Student: The target is an HTH marR-type domain-containing protein.

Its sequence is: MSEGVYGEQATGRVTHSLLRLSTAMRSQAWEWAEGAGLTPTQGEILVLLMQRKGPMRLGEIARETALTAATTSDAVSTLEGKGLVEKRRALDDGRALAVRLTARGRTAAKRAAQWPDFLSKAVGTLRDDEQAMFYRTLLKTVRQLEVQGHIPAHRMCVTCSHFEPSKNPKKSLHRCALLDITMSDTDLRLDCSVHETADIATQKKTWKIFAQQA

The starting minibinder, 65 residues long, is: MSDEDVTDEDLRALKEMAFEILDDVEAEIWWDIADPDEAERRFQAALRGAKAILRRARRIEDARR

Computed backbone of the complex, before any changes:
Amino acid sequence: MSEGVYGEQATGRVTHSLLRLSTAMRSQAWEWAEGAGLTPTQGEILVLLMQRKGPMRLGEIARETALTAATTSDAVSTLEGKGLVEKRRALDDGRALAVRLTARGRTAAKRAAQWPDFLSKAVGTLRDDEQAMFYRTLLKTVRQLEVQGHIPAHRMCVTCSHFEPSKNPKKSLHRCALLDITMSDTDLRLDCSVHETADIATQKKTWKIFAQQA
Amino acid sequence: MSDEDVTDEDLRALKEMAFEILDDVEAEIWWDIADPDEAERRFQAALRGAKAILRRARRIEDARR
């Protein structure tokens, strides 16, 4: 990709860097999948199910992996045939068919989750304050992609009705009112099982406070 | 190990353990519990357990300040 496509301003340089990381991540995922006897798609689905811990419908899996419904269904059926996942009707909606890991599937998912280790090692060389700022700015970027409709909304702390952003601009000491705990930027969850989506007005108010902190 | 010996990594682990309890009960309710009253009882029990772990983490954090 030519340098001129993204320009020379900071936005363009950051975007180009993310594209380079995306290429490296895909290459590593392929290497690990081959070593584990899985396709990259199968490995990605297993890791997604492990990270979510809750059941996922096929449509949710397809959206989060950016795959077609047919590709997702085929991959899930193959994983089921390998004994790594199972399809069950959800008890809260008897018409919905959902996918969860088996015990063998969890073991395989843990192995598949190791492919990001090359990136974790690189991030680990950053100072703690740099890692926290990196995570915070990535979280803000992900949230904008959700608002713009490019990715599905996640159950993130920053959109939760229990989220109380820090009012001290020098300290990121947020609070979860449900659990009554203090949360640093790196404690904020990208997917929380007790998430309750705040109304839009509240999300905008808390976001203004959160996003303007140093 | 006393609360005074708890590292920042140990505090993060306590917080993660509490979230694991909540994630596990969500999965249990989804797959194994049809009765909504039992599901609510199991959720509230898990929430109490997670909060108990988190109260210990908060006491340790407060003592450091």

Where do they meet?

Tutor: The binder's two helices lie mostly against strands and loops. One target patch includes Lys53, Pro55 and Arg88; another runs from Leu178 to Val194, mixing hydrophobic and charged side chains. All structures and binding changes here come from a model's assessment of each variant's interface, not from measurement.

Student: The first swap is I33V. The binder's loop residue Ile33 only grazes the target's Leu91. What happens?

Tutor: It is predicted to be neutral. Valine grazes Leu91 too, so the missing carbon probably contributes little. The start remains the incumbent, the best design so far, on which each step is made.

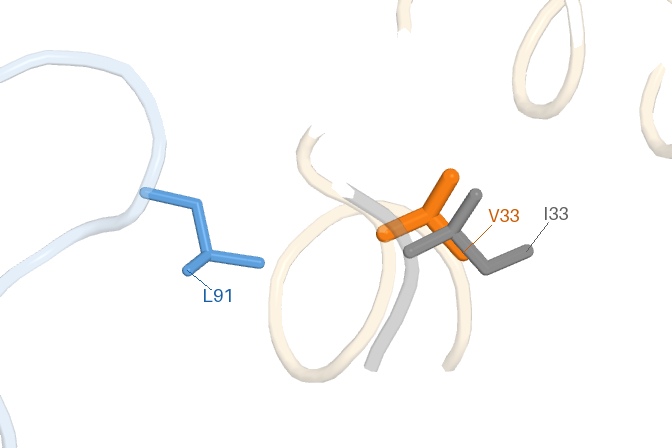
I33V beside target Leu91, with the old side chain gray, the new one orange and target residues blue. In every panel, a dashed line is a polar contact in that particular model; the description keeps to bonds found in a majority of the models.

Student: And L22A? Leu22, on the first helix, rests against the target's Leu179 and Val194.

Tutor: That is expected to reduce affinity. The binder can no longer be placed reliably, perhaps because alanine is too short to fill the space between those hydrophobic residues.

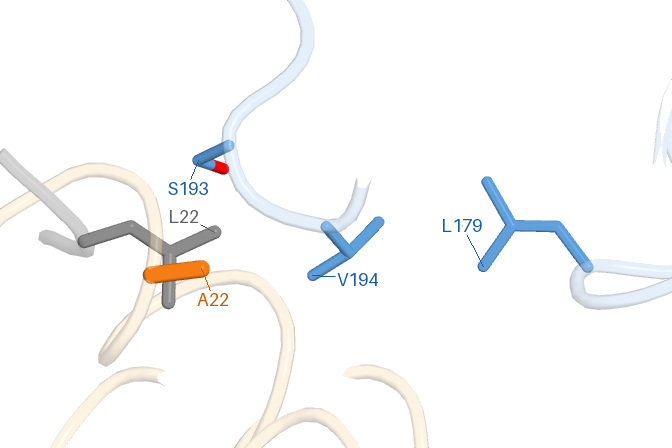
L22A with target Leu179, Ser193 and Val194.

Student: Next is A34G/F43Q/R58I. On the target, Ala34 brushes Leu91, Phe43 meets Val194, and Arg58 makes a salt bridge and hydrogen bond with Asp180.

Tutor: Together they are predicted to be deleterious, leaving the binder's position uncertain. Losing an aromatic contact, a charge pair or loop stiffness could each matter, and this step cannot separate them.

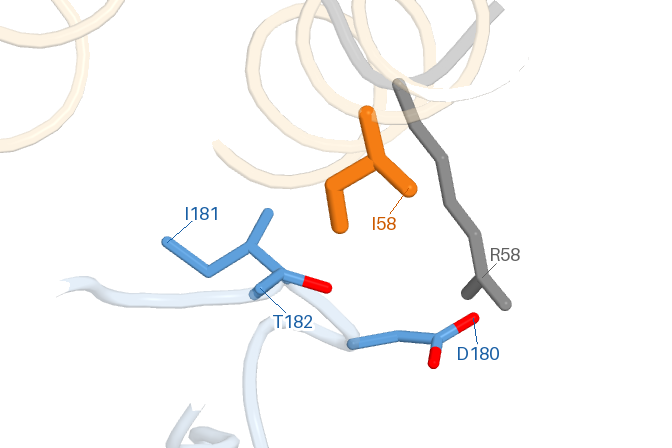
R58I laid onto the incumbent's pose, with target Asp180, Ile181 and Thr182.

Student: What about K15H/W31E/L47I? Lys15 bonds to the target's Thr182 and Asp187, Trp31 lies against its Pro55, Arg88 and Arg100, and Leu47 skims its Leu178 and Leu179.

Tutor: Predicted binding holds steady. His15 merely brushes target Ile181, Glu31 gains a salt bridge to Arg106 and a backbone hydrogen bond to Arg88, and Ile47 reaches Val194. Gains may offset losses.

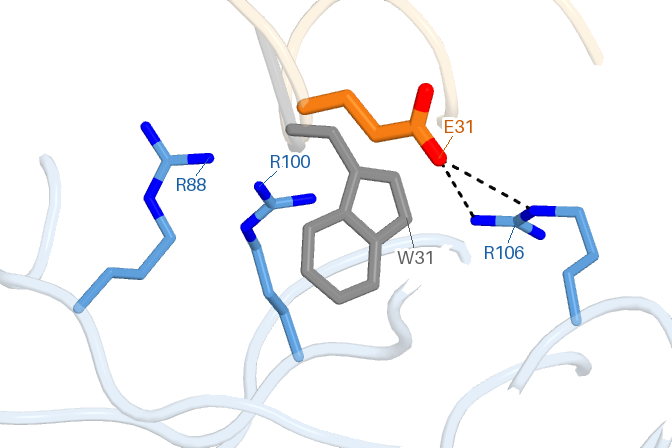
W31E with target Arg88, Arg100 and Arg106, the old binder laid onto the new pose.

Student: F19E replaces a first-helix ring that sits against the target's Leu179, Ile181 and Arg189. How does it fare?

Tutor: It is a predicted loss, with no dependable model of the complex. Even with an arginine nearby, burying a carboxylate against hydrophobic side chains is probably costly.

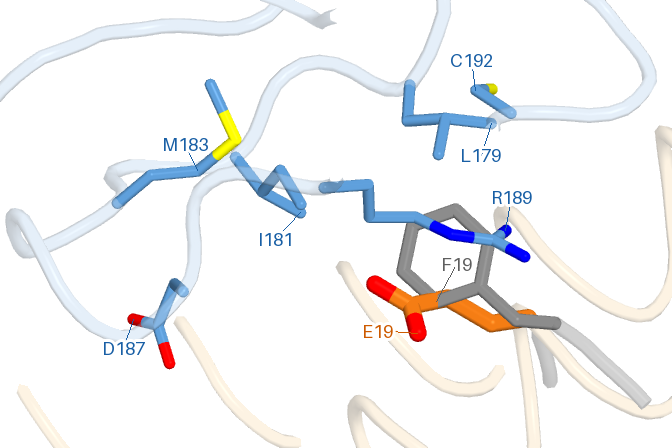
F19E among target Leu179, Ile181, Met183 and Arg189.

Student: And A34S, where the loop alanine lightly touches target Leu91?

Tutor: Expected affinity is about the same. Serine keeps that glancing contact, and its hydroxyl apparently adds little.

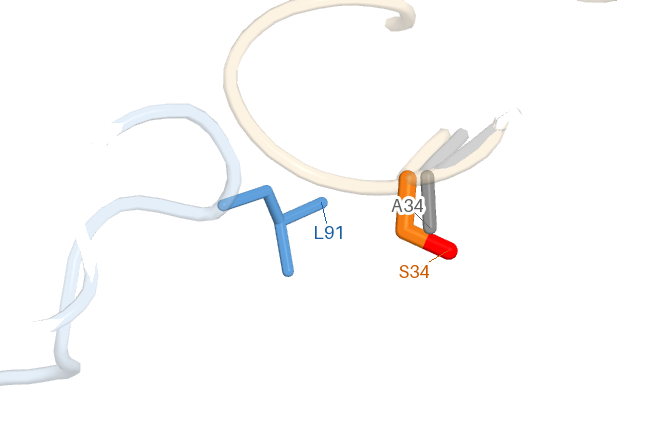
A34S beside target Leu91.

Student: F43Y adds a hydroxyl to the second-helix ring that meets target Val194.

Tutor: The swap is predicted to be neutral. Tyrosine still meets Val194, suggesting that either ring serves.

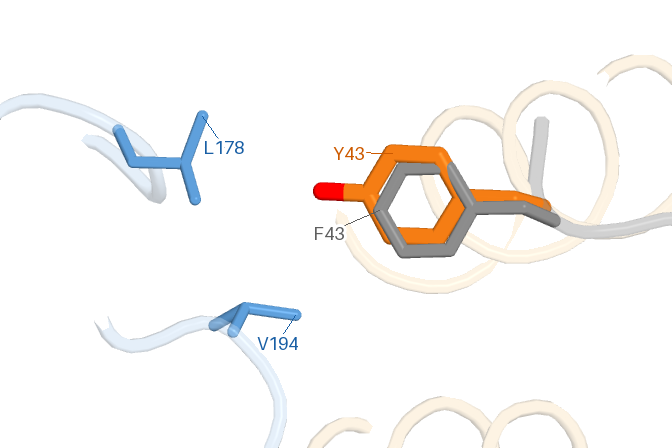
F43Y with target Leu178 and Val194.

Student: What of K15N? The lysine hydrogen-bonds to the target's Thr182 backbone and pairs with Asp187.

Tutor: Little change in binding is predicted. Asparagine finds no lasting partner, and the binder's Arg58 releases target Asp180, while its Lys51 settles against Leu179. Those polar links seem dispensable, perhaps because water competes for them.

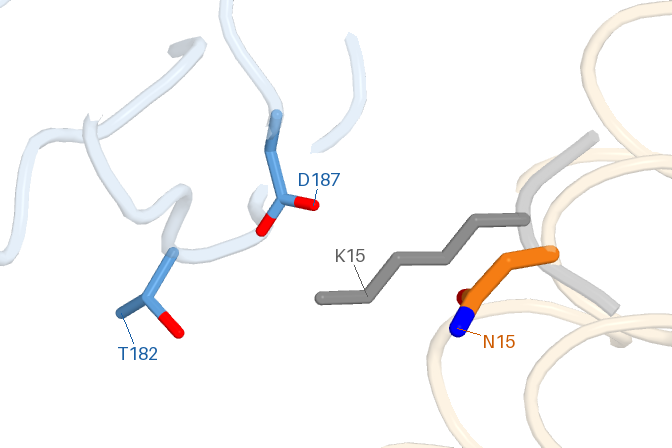
K15N with target Thr182 and Asp187.

Student: E20D shortens a first-helix acid that just reaches target Lys53.

Tutor: Binding is predicted to stay level, although Asp20 forms a salt bridge with Lys53. The bridge may only repay the cost of shedding water.

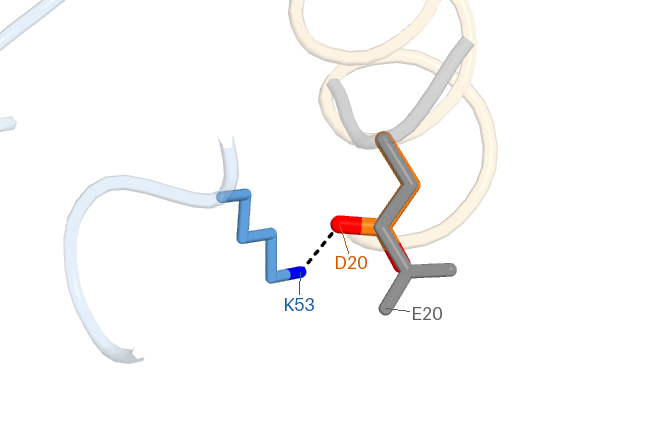
E20D beside target Lys53.

Student: Then W30Q. Late in the first helix, Trp30 covers the target's Pro55, Ala90 and Asp92.

Tutor: This is predicted to be beneficial, and it becomes the incumbent. Gln30 only grazes Pro55, and the binder's Lys15 loses its bond to target Thr182, so the contacts do not explain the gain. Possibly a smaller, polar residue suits this partly charged surface.

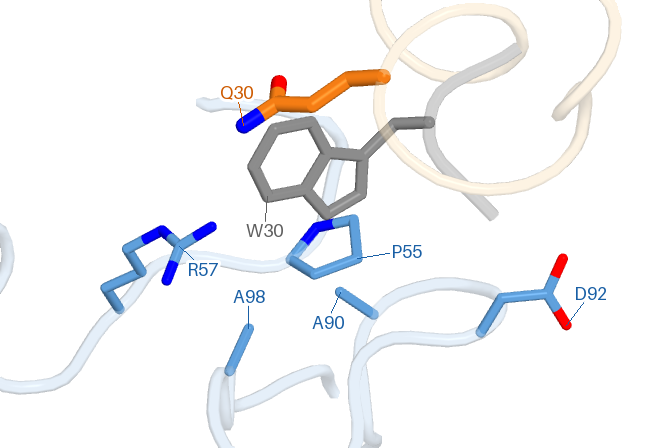
W30Q with target Pro55, Ala90 and Asp92.

Student: On that background, what does E26M do? Glu26 pairs with the target's Arg155 and touches Ser193.

Tutor: It is predicted to boost binding greatly, and joins W30Q in the incumbent. Met26 gives up the salt bridge and lies across Ser193 and Val194. Elsewhere, binder Arg12 pairs with target Asp187, and binder Lys15 engages Ile181 and Thr182. A flexible, nonpolar chain probably extends the hydrophobic contact around Val194 without burying a charge.

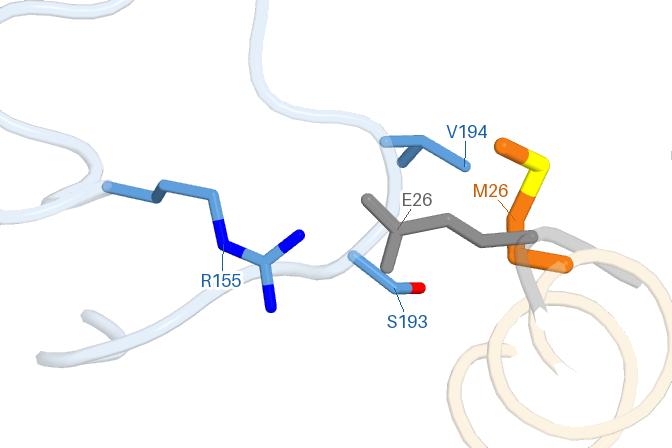
E26M with target Arg155, Ser193 and Val194.

Student: And L47S? In this incumbent, Leu47 on the second helix leans on target Leu178.

Tutor: That brings a large predicted loss. Serine makes no stable contact, and the binder's Trp31 loses touch with target Glu86 and Val99. Since isoleucine is tolerated in the earlier combination, hydrophobic bulk here probably helps seat the binder.

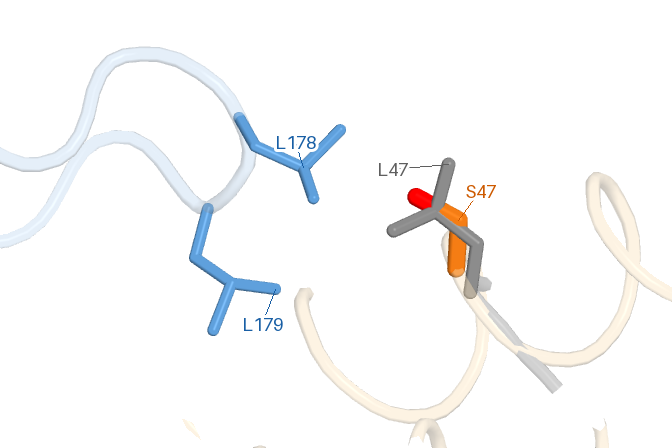
L47S with target Leu178 and Leu179.

Student: Consider K15E/F19A/K51R. On the target, Lys15 engages Ile181, Thr182 and Asp187; Phe19 nestles among Leu179, Met183, Arg189 and Cys192; and Lys51 touches Leu179.

Tutor: The trio is predicted to weaken binding, and the binder shifts. Glu15 sits near the like-charged Asp187, Ala19 scarcely reaches Arg189, and Arg51 keeps Leu179 while bonding to the target's Leu178 backbone. Binder Leu22 also loses Leu179, and binder Asp23 loses its bridge to Arg189. Repulsion and the missing ring are plausible causes, though neither is isolated.

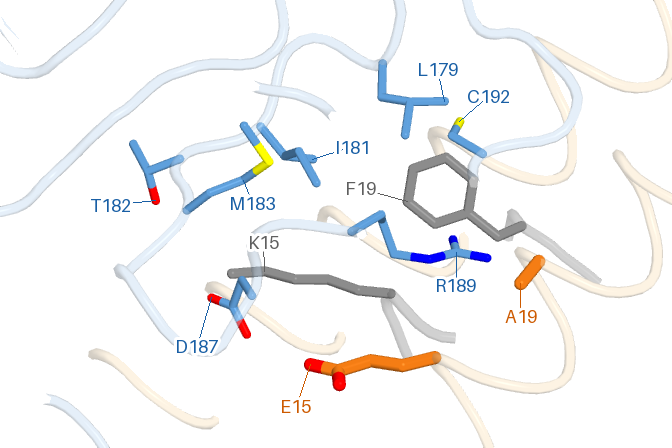
F19A and K15E with target Leu179, Met183, Asp187 and Arg189.

Student: L54A trims a second-helix leucine lying against the target's Leu179 and Ile181.

Tutor: The predicted effect is neutral. Alanine still touches both, and binder Phe19 picks up target Cys176, so small adjustments may compensate. The incumbent stays.

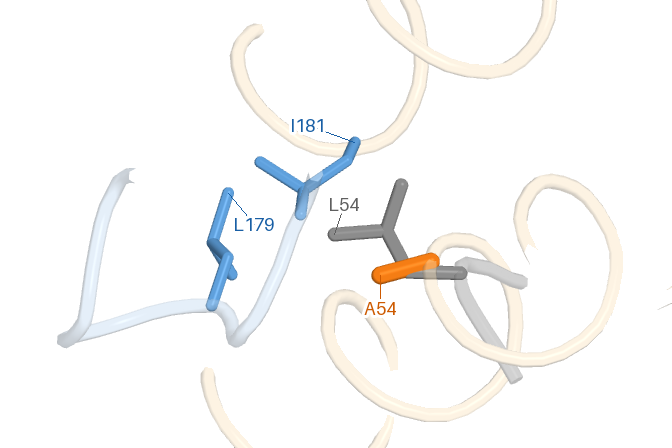
L54A with target Leu179 and Ile181.

Student: What about A18P, in the first helix, where alanine has no consistent target contact?

Tutor: Affinity is expected to be about unchanged. Proline makes no steady contact either. Binder Glu16 gains a bridge to target Arg189, while binder Arg12 and Lys15 lose contacts. Proline usually strains a helix, and the contacts do not explain this tolerance.

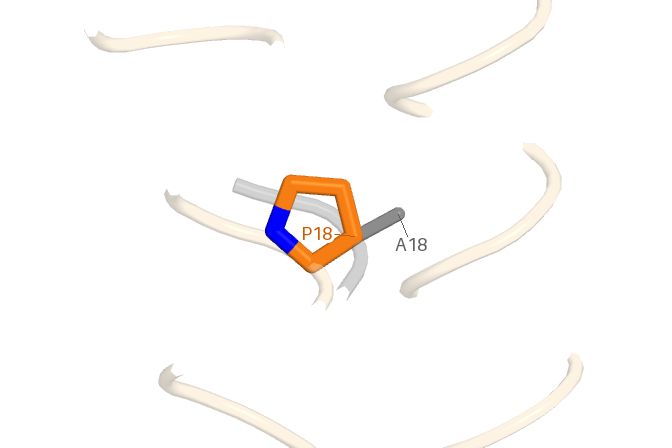
A18P, with no target residue close enough to draw.

Student: Now W31L/L54A/R58Q. Trp31 spreads over the target's Pro55, Glu86, Arg88 and Ala98 through Arg100. Leu54 meets its Leu179 and Ile181, and Arg58 pairs with its Asp180.

Tutor: The combination is expected to enhance affinity, and all three swaps enter the incumbent. Leu31 keeps Pro55, Arg88 and Arg100, including a backbone hydrogen bond to Arg88. Ala54 only skims its neighbors, while Gln58 lies against Ile181 and hydrogen-bonds to target Thr182 at both backbone and side chain. L54A alone looks neutral, so the compact leucine or the amide's bonds may be responsible, but neither is tested alone.

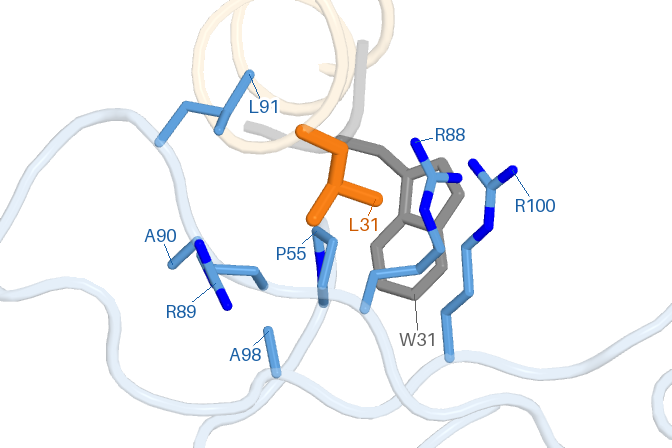
W31L with target Pro55, Arg88 and Arg100.

Student: And D23Q? Asp23 touches the target's Lys53, pairs with Arg189 and hydrogen-bonds to Ser193.

Tutor: It is predicted to diminish binding. Glutamine bonds to the Lys53 backbone and still touches Ser193, but loses the salt bridge and the Ser193 hydrogen bond. Binder Met26, Ala27 and Leu31 also shed contacts, so the short carboxylate probably helps position this helix.

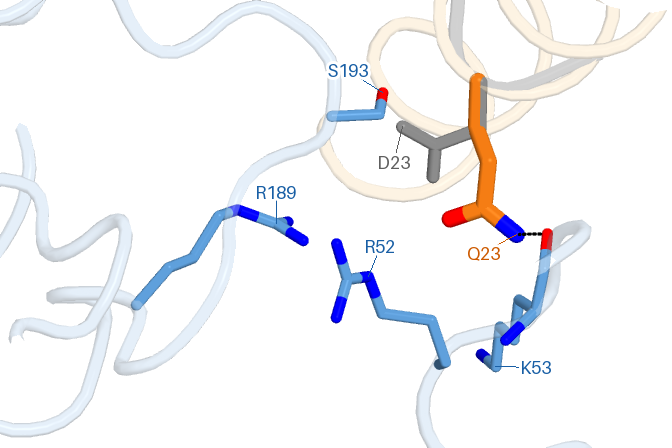
D23Q with target Lys53, Arg189 and Ser193.

Student: What does L22V do, with Leu22 still against the target's Leu179 and Val194?

Tutor: Binding is predicted to weaken. Valine retains Val194 but misses Leu179, and binder Gln58 sits less snugly on target Ile181 and Thr182. Taken with L22A, this suggests the position needs leucine's reach.

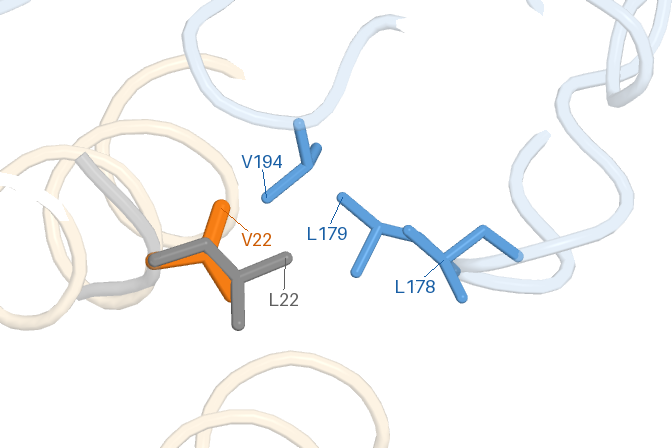
L22V with target Leu178, Leu179 and Val194.

Student: Which design ranks highest overall?

Tutor: The one carrying E26M/W30Q/W31L/L54A/R58Q, a large predicted gain over the start, with a confidently modelled interface.

Its sequence is: MSDEDVTDEDLRALKEMAFEILDDVMAEIQLDIADPDEAERRFQAALRGAKAIARRAQRIEDARR

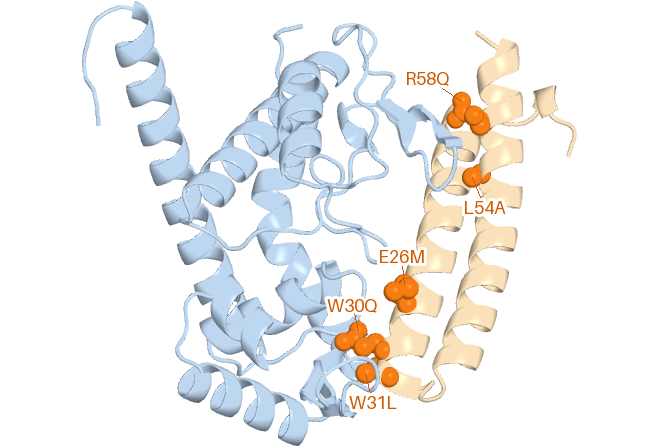
The whole final complex, target pale blue and binder pale orange, with side chains that differ from the start as orange spheres.

Student: So what does this target want from a binder?

Tutor: The predictions favor a hydrophobic center facing the target's Leu178, Leu179 and Val194. On the binder, that means a ring at 19, leucine at 22, methionine rather than glutamate at 26, and a bulky aliphatic residue at 47, with phenylalanine or tyrosine at 43. Beside them, Asp23 supplies a short acid for the target's Arg189 and Ser193.

Toward the edges, they favor glutamine over tryptophan at binder position 30 and, as a set, Leu31, Ala54 and Gln58. Positions 20, 33 and 34 tolerate conservative swaps, and 15 can lose its positive charge, though an acid facing target Asp187 is suspect. They argue against shortening Leu22, putting an acid at 19, replacing Asp23 with glutamine, or making 47 small and polar.